# Substitutions in an antibody Fv directed at H/ACA ribonucleoprotein complex subunit 2

The target was from Perkinsus H/ACA ribonucleoprotein complex subunit 2: MSDTETPSTTLYVSPIADPLMGGKLNARAMKLVKKAATSKNLRRGVPEVLKAIRKGQKGMVLLAADVYPVDVIAHVPAYCEKKGIPYAYVPSRQALGTACQTKRAASVVLVTEPKEDSTYTKTYEQVHKGVVAINPYL

Starting Fv, numbered sequentially along each chain: VH: QVQLVQSGAEVKKPGSSVKVSCKASGGNFENSIISWVRQAPGQGLEWMGGILIIIDMKNYAQKFQGRVTITADESTSTAYMELSSLRSEDTAVYYCARHLFSDDPSIIIWGQGTMVTVSS VL: DIQMTQSPSTLSASVGDRVTITCRASRDIFNLLAWYQQKPGKAPKLLIYLASTLQSGVPSRFSGSGSGTEFTLTISSLQPDDFATYYCQQLNFVQPATFGGGTKVEIK

Backbone model:
Amino acid sequence: MSDTETPSTTLYVSPIADPLMGGKLNARAMKLVKKAATSKNLRRGVPEVLKAIRKGQKGMVLLAADVYPVDVIAHVPAYCEKKGIPYAYVPSRQALGTACQTKRAASVVLVTEPKEDSTYTKTYEQVHKGVVAINPYL
Amino acid sequence: QVQLVQSGAEVKKPGSSVKVSCKASGGNFENSIISWVRQAPGQGLEWMGGILIIIDMKNYAQKFQGRVTITADESTSTAYMELSSLRSEDTAVYYCARHLFSDDPSIIIWGQGTMVTVSS
Amino acid sequence: DIQMTQSPSTLSASVGDRVTITCRASRDIFNLLAWYQQKPGKAPKLLIYLASTLQSGVPSRFSGSGSGTEFTLTISSLQPDDFATYYCQQLNFVQPATFGGGTKVEIK
């Protein structure tokens, strides 16, 4: 199965949701988010993510493709590009929120760069490789 | 509870500058995009530019690039718009608008407007 | 910049009439469109965002529809309070947030 395949089951896909993860990469990304959340290596929400990047936090940003309104979340890709932070869109804010181990939907997360011996390092590297492969703006 | 209050009316000479303030109350100020929109007498609404407070990211309409400066002061919860090299065509009501955002639908509110008159 | 063309520029109507105002974008803006009402001497008031979502506190006689490049604002039964000027605005935040030219709804 292709990591570049766009899921067709999303009710809304934001016009700015580029690049969008395919099913395989999305599944790995949801596992990564869950592992990072469990070890408290995740920032969630637009203000917290933007503040972390502003302060120099390294990692990888995942954005939900079905967020409305999109006025603020659209600035996140541009800021990530400026700060050298890999990013990609995932199809569902509900799925992203579930991966964060919360009952609320999530619009954006930052998975912090793993330290040596982090439990999520292998998964992080797999997702990072996939993000770089599909993101033409990096 | 959420309000925007703008500074008072101004009368200016051609070639001078004006700086209009927009004080926000309610909600977290840094979770805002503040936009500036003007309306000349009898004319429509014209977007000038905006600022995403939390990362100080600014965007300007091409027409105003080089003449408009948008800033914000988080300690006073106040945004500013400065328009330089004023001309008579800049006579208008200047509005600020606040897009207060979250993971749910954002809130859009407007200031009361500031009349700026440019005359010799 | 995305051009927003609004029609008609002026509309005369009576209380109880159904009123339709249209807005065209010069390129696809999906559903990223807002409708505002403005009365003389007042700031614009948000009526509808994301083309069809009614703002809290706005009467249900207001509705919005459309996507892509063609959008409509409909007032199902015009009331005295609805005589105002109406503007569409595209909400594509990676571009200037341009407005339509406005539609003045006048009493007939």

All structures and effects on binding were computed rather than measured.

## VH p.Ser106Ile/VL p.Phe30Tyr

These substitutions weakened predicted binding relative to the parent, the best design so far, which was retained. VH Ser106 had grazed target Pro69, and VL Phe30 had rested on target Pro15. The variant could not be placed reliably, leaving the decline unexplained.

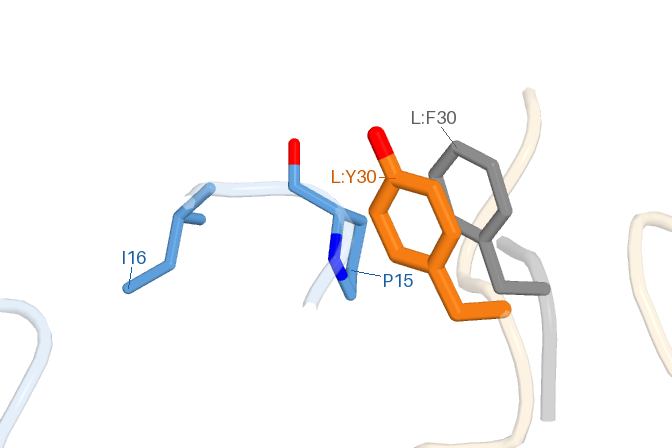
VL p.Phe30Tyr overlaid on the parent's pose near target Pro15 and Ile16, with the old side chain gray, the new orange and target residues blue. Dashes in these pictures mark polar contacts in a single prediction; the description keeps to bonds found in a majority of the models.

## VH p.Ile33Arg/VH p.Ile55Leu/VL p.Phe93Ile

Modelled engagement waned sharply, and the variant was discarded. VH Ile33 had packed against target Asp71 and Val72, VH Ile55 against target Leu50 and Tyr79, and VL Phe93 against target Asp71. No dependable pose emerged. A long, charged arginine may have fitted poorly at VH position 33, but its effect was not isolated.

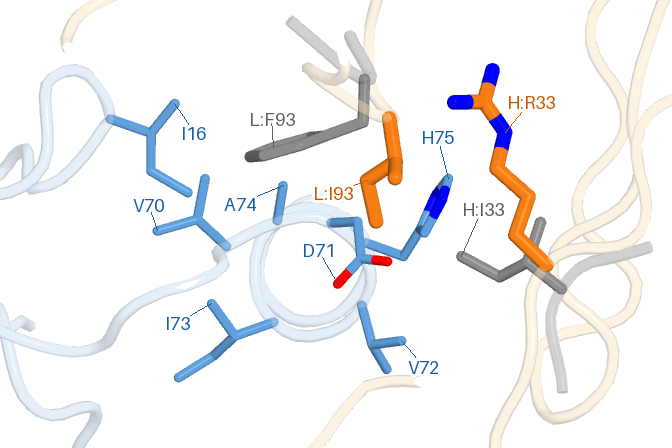
VL p.Phe93Ile/VH p.Ile33Arg overlaid on the parent's pose near target Asp71, Val72 and His75.

## VL p.Phe30Tyr/VL p.Leu32Asn/VL p.Phe93Ser

After these substitutions, predicted affinity was higher, and the variant became the parent. VL Tyr30 preserved the packing against target Pro15, whereas VL Asn32 only brushed target Val70, where leucine had packed. VL Ser93 exchanged phenylalanine's contact with target Asp71 for glancing contacts with Ala74 and His75. Smaller or more polar groups may have suited the surroundings of that aspartate, although the contacts showed no obvious gain.

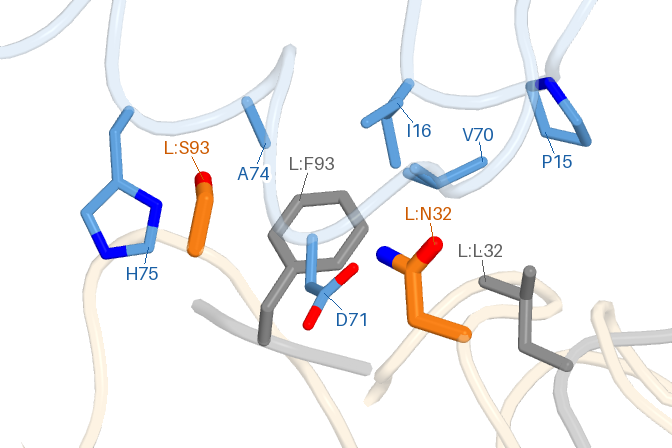
VL p.Phe93Ser/VL p.Leu32Asn with target Val70, Asp71, Ala74 and His75.

## VH p.Ile33Val/VH p.Asn59Arg

This variant was predicted to associate less readily than the parent and was dropped. VH Val33 still met target Val72, and VH Arg59 packed against target His75, which asparagine had only skimmed. The pose shifted, adding contacts with target Arg44 and Tyr68 but breaking the hydrogen bond from VH His99 to target Asp71. That loss possibly outweighed the gains.

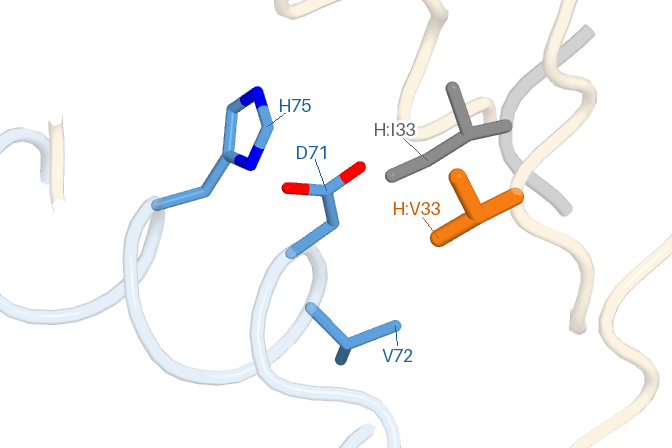
VH p.Ile33Val with target Asp71, Val72 and His75.

## VH p.Ile55Leu/VL p.Leu50Pro

In silico, affinity declined steeply, so the parent stood. VH Ile55 had lain against target Leu50 and Tyr79, and VL Leu50 against target Tyr68. The variant's placement was uncertain. Proline could have distorted CDR-L2, but VH p.Ile55Leu had now accompanied two large declines and was also suspect.

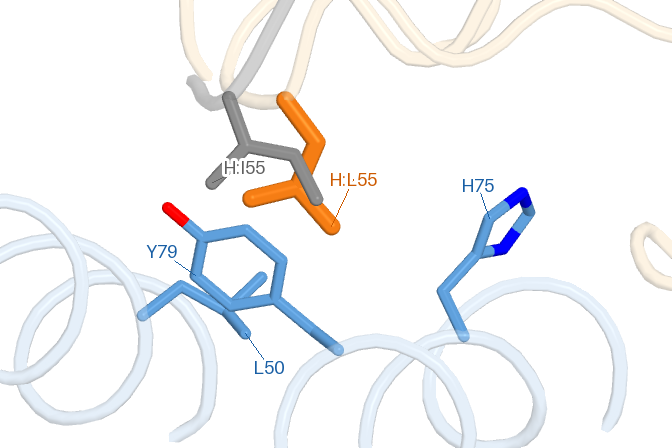
VH p.Ile55Leu with target Leu50, His75 and Tyr79.

## VH p.Glu30Asp/VH p.Phe101Lys/VL p.Tyr49Trp

Given these changes, the variant was expected to fall far short of the parent in binding and was not kept. VH Glu30 had formed salt bridges with target Lys51 and Arg54, VH Phe101 had covered target Pro47 and Val72, and framework VL Tyr49 had lacked a stable contact. No reliable pose was obtained. Placing lysine on a nonpolar patch and shortening the acidic side chain were both plausible costs.

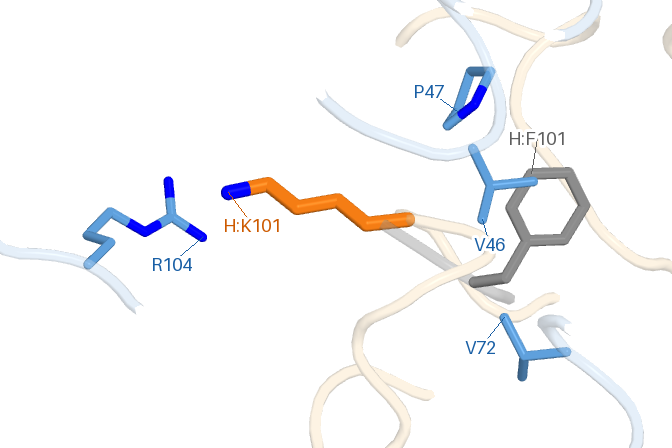
VH p.Phe101Lys with target Val46, Pro47, Val72 and Arg104.

## VH p.Pro105Tyr/VL p.Tyr30Val

Predicted binding improved relative to the parent, and both substitutions were carried forward. VL position 30 switched its packing from target Pro15 to Tyr68. Neither proline nor tyrosine at VH position 105 held a steady contact, but neighboring VH Asp104 gained a salt bridge with target Arg104, and VH Ile33 picked up target Asp71. Removing proline may have let CDR-H3 settle differently, though the two substitutions were not tested separately.

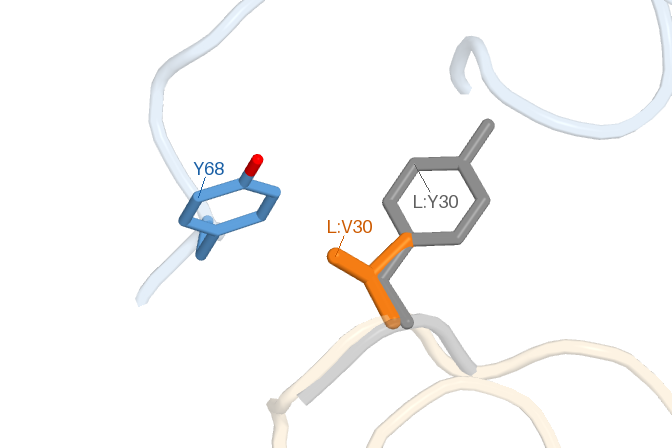
VL p.Tyr30Val near target Tyr68, with the parent overlaid on the variant's pose.

## VH p.Asn31Ala/VH p.Asp104Tyr

Computed engagement of the target fell markedly, and the parent was kept. VH Asn31 had packed against target Pro47, and VH Asp104 had paired with target Arg104. The new contacts could not be assigned with confidence, but neutral tyrosine could not have preserved that salt bridge, which may have contributed.

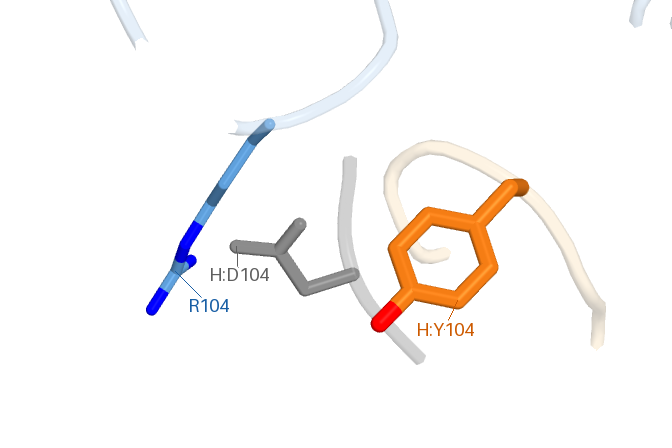
VH p.Asp104Tyr overlaid on the parent's pose beside target Arg104.

## VH p.Ile54Leu/VH p.His99Arg

With this pair, predicted affinity was higher, giving a new parent. Like isoleucine, VH Leu54 packed against target Pro47, Leu50 and Lys51 and made a backbone hydrogen bond to Arg54. VH Arg99 replaced histidine's hydrogen bond to target Asp71 with a salt bridge and extended its packing to Pro69 and Val72. VL Tyr49 gained contact with target Tyr68, while VL Asn31 and Asn32 lost target Tyr68 and Pro69, respectively. Arginine's charge and reach offered a likely explanation, although a contribution from leucine could not be excluded.

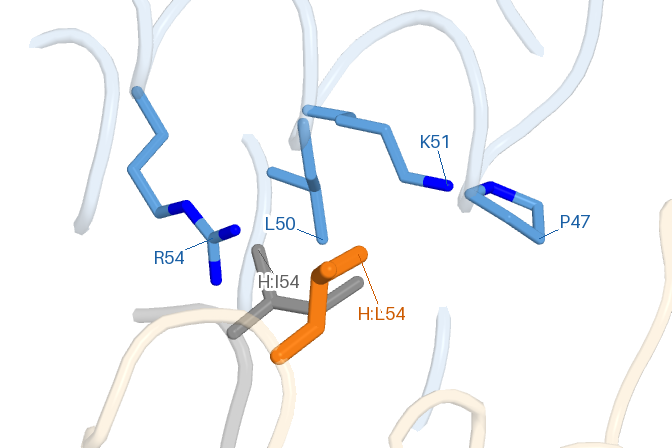
VH p.Ile54Leu with target Pro47, Leu50, Lys51 and Arg54.

## VH p.Leu52His/VH p.Ser106Glu/VL p.Ile29Met

The variant was modelled as associating far less readily than the parent and was set aside. VH His52 retained packing against target His75, which VH Ile55 now also reached. VH Glu106 sat more firmly on target Pro69 than serine had, and VL Met29 lost a marginal contact with target Pro15. These contacts did not explain the drop, though partly burying more polar groups may have been costly.

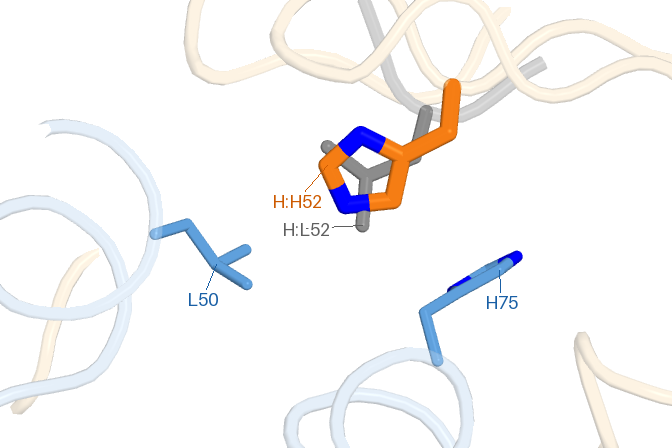
VH p.Leu52His with target Leu50 and His75.

## VH p.Arg99Glu/VL p.Leu91Phe

In silico, affinity declined greatly, and neither substitution was retained. VH Glu99 replaced the salt bridge with a negative charge close to target Asp71, presumably a repulsive arrangement. VL Phe91 packed against the same aspartate, which leucine had only grazed. The pose moved: VL Ser93 gained contacts with target Ala74 and His75, while VL Asn32, Tyr49 and Val94 lost packing.

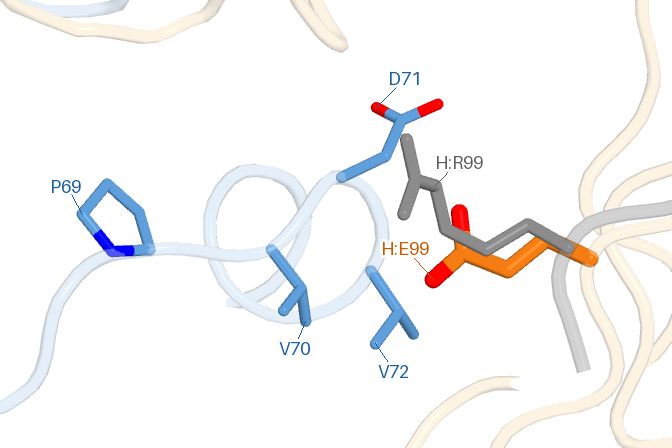
VH p.Arg99Glu with target Pro69, Val70, Asp71 and Val72.

## VH p.Leu52Ser/VH p.Arg99Leu/VL p.Asn32Leu

This combination was expected to bind much more weakly than the parent and was rejected. VH Ser52 still contacted target His75. VH Leu99 touched target Asp71 but lacked the salt bridge and the reach to Pro69 and Val72. VL Leu32 kept target Val70 but gave up a hydrogen bond to Tyr12. Nonpolar packing apparently did not compensate for the lost polar interactions.

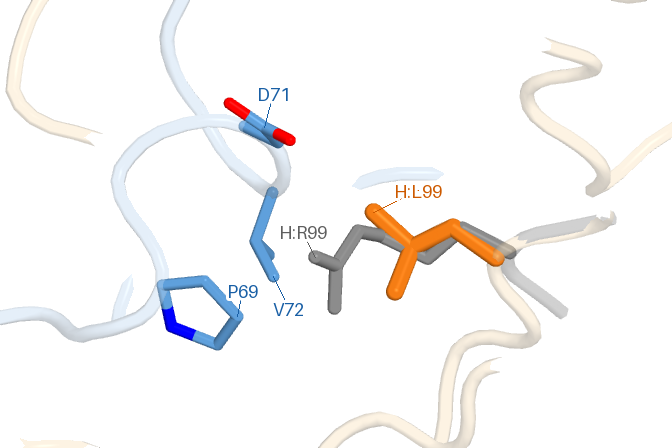
VH p.Arg99Leu with target Pro69, Asp71 and Val72.

## VH p.Arg99Ser/VL p.Leu50Met

Predicted binding weakened, leaving the parent in place. In a shifted pose, VH Ser99 offered target Asp71 a hydrogen bond instead of arginine's salt bridge and broad packing. VL Met50 only brushed target Tyr68, where leucine had packed, and VL Tyr49 lost that ring too. Either loss could have accounted for the decline.

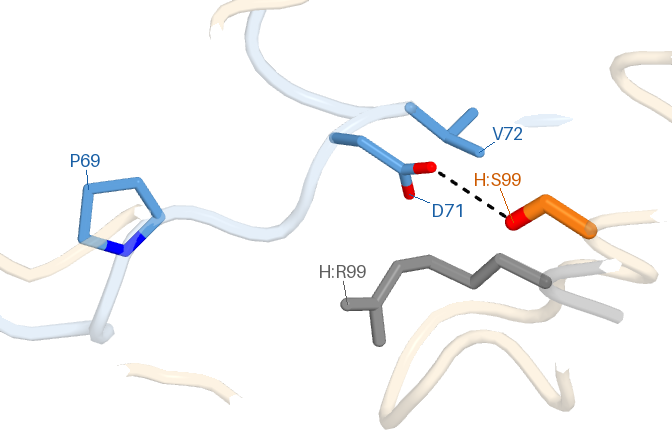
VH p.Arg99Ser with target Pro69, Asp71 and Val72.

## VH p.Glu30Gly/VL p.Ser56Pro

Modelled engagement waned substantially, and the variant was discarded. VH Gly30 lost the salt bridge to target Arg54, while VL position 56 made no lasting contact before or after. Packing against target Tyr68, Val72 and His75 also thinned. The missing charge pair and altered backbone flexibility were both possible causes.

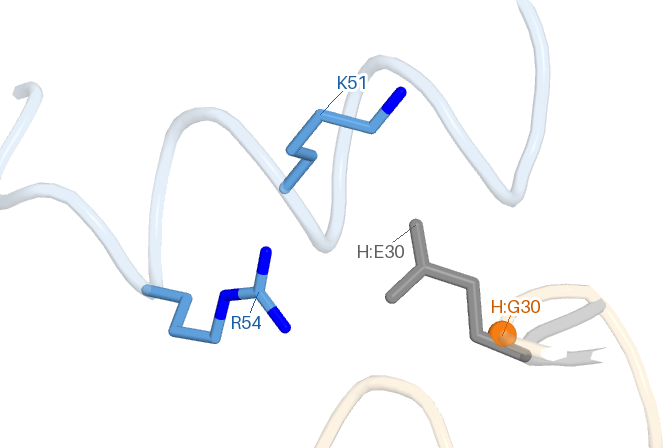
VH p.Glu30Gly with target Lys51 and Arg54.

## VH p.Leu52Thr/VH p.Met57Gln

After these substitutions, computed affinity was much lower, and the parent remained. VH Leu52 had rested on target His75, and VH Met57 had spanned target His75, Ala78 and Tyr79. No trustworthy pose was found, but the result suggested that this helical surface favored nonpolar partners.

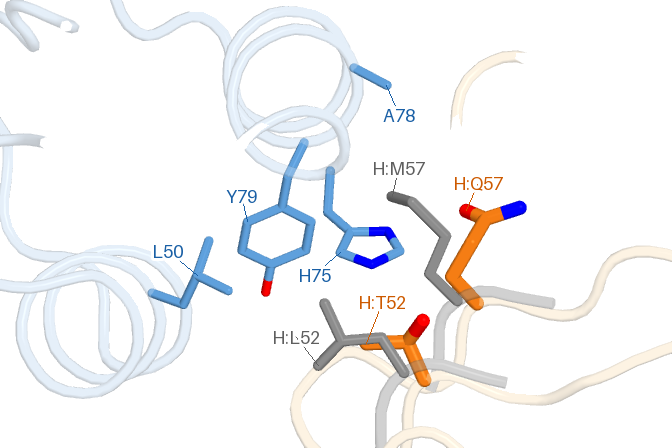
VH p.Met57Gln/VH p.Leu52Thr with target Leu50, His75, Ala78 and Tyr79.

## Retained substitutions and target preferences

The best design combined VH p.Ile54Leu/p.His99Arg/p.Pro105Tyr with VL p.Phe30Val/p.Leu32Asn/p.Phe93Ser. Its predicted binding was far better than that of the starting Fv, and its interface was modelled with moderate confidence.

Final sequence: VH: QVQLVQSGAEVKKPGSSVKVSCKASGGNFENSIISWVRQAPGQGLEWMGGILILIDMKNYAQKFQGRVTITADESTSTAYMELSSLRSEDTAVYYCARRLFSDDYSIIIWGQGTMVTVSS VL: DIQMTQSPSTLSASVGDRVTITCRASRDIVNNLAWYQQKPGKAPKLLIYLASTLQSGVPSRFSGSGSGTEFTLTISSLQPDDFATYYCQQLNSVQPATFGGGTKVEIK

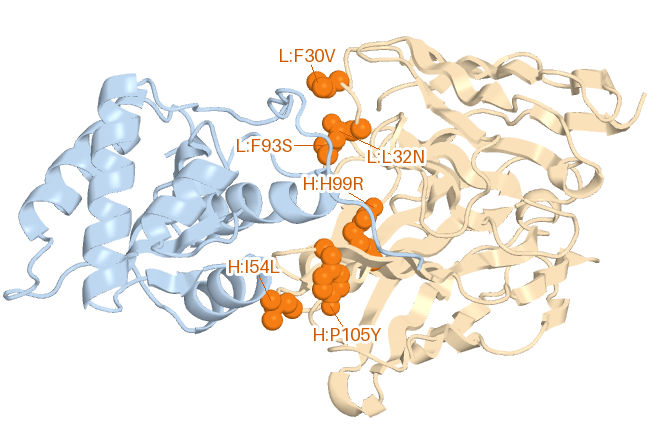
The final complex, with the target pale blue, the Fv pale orange and side chains differing from the start as orange spheres.

Because substitutions were always combined, preferences at single positions remained inferences. The predictions favored a long, positive side chain at VH position 99, opposite target Asp71. Around it they favored nonpolar packing: VH Ile33 and Phe101 on target Val72, VH Leu54 and Ile55 on target Leu50, VH Leu52 and Met57 on target His75, and VL Tyr49 and Leu50 on target Tyr68. Acidic VH Glu30, Asp103 and Asp104 complemented target Arg54, Arg44 and Arg104, respectively, and polar VL Asn32 supplied a hydrogen bond to target Tyr12.

The predictions disfavored variants that replaced VH Arg99 with an acidic or neutral residue, removed the acids at VH positions 30 or 104, put polar or charged side chains at VH positions 33, 52, 57 or 101, or introduced proline into CDR-L2.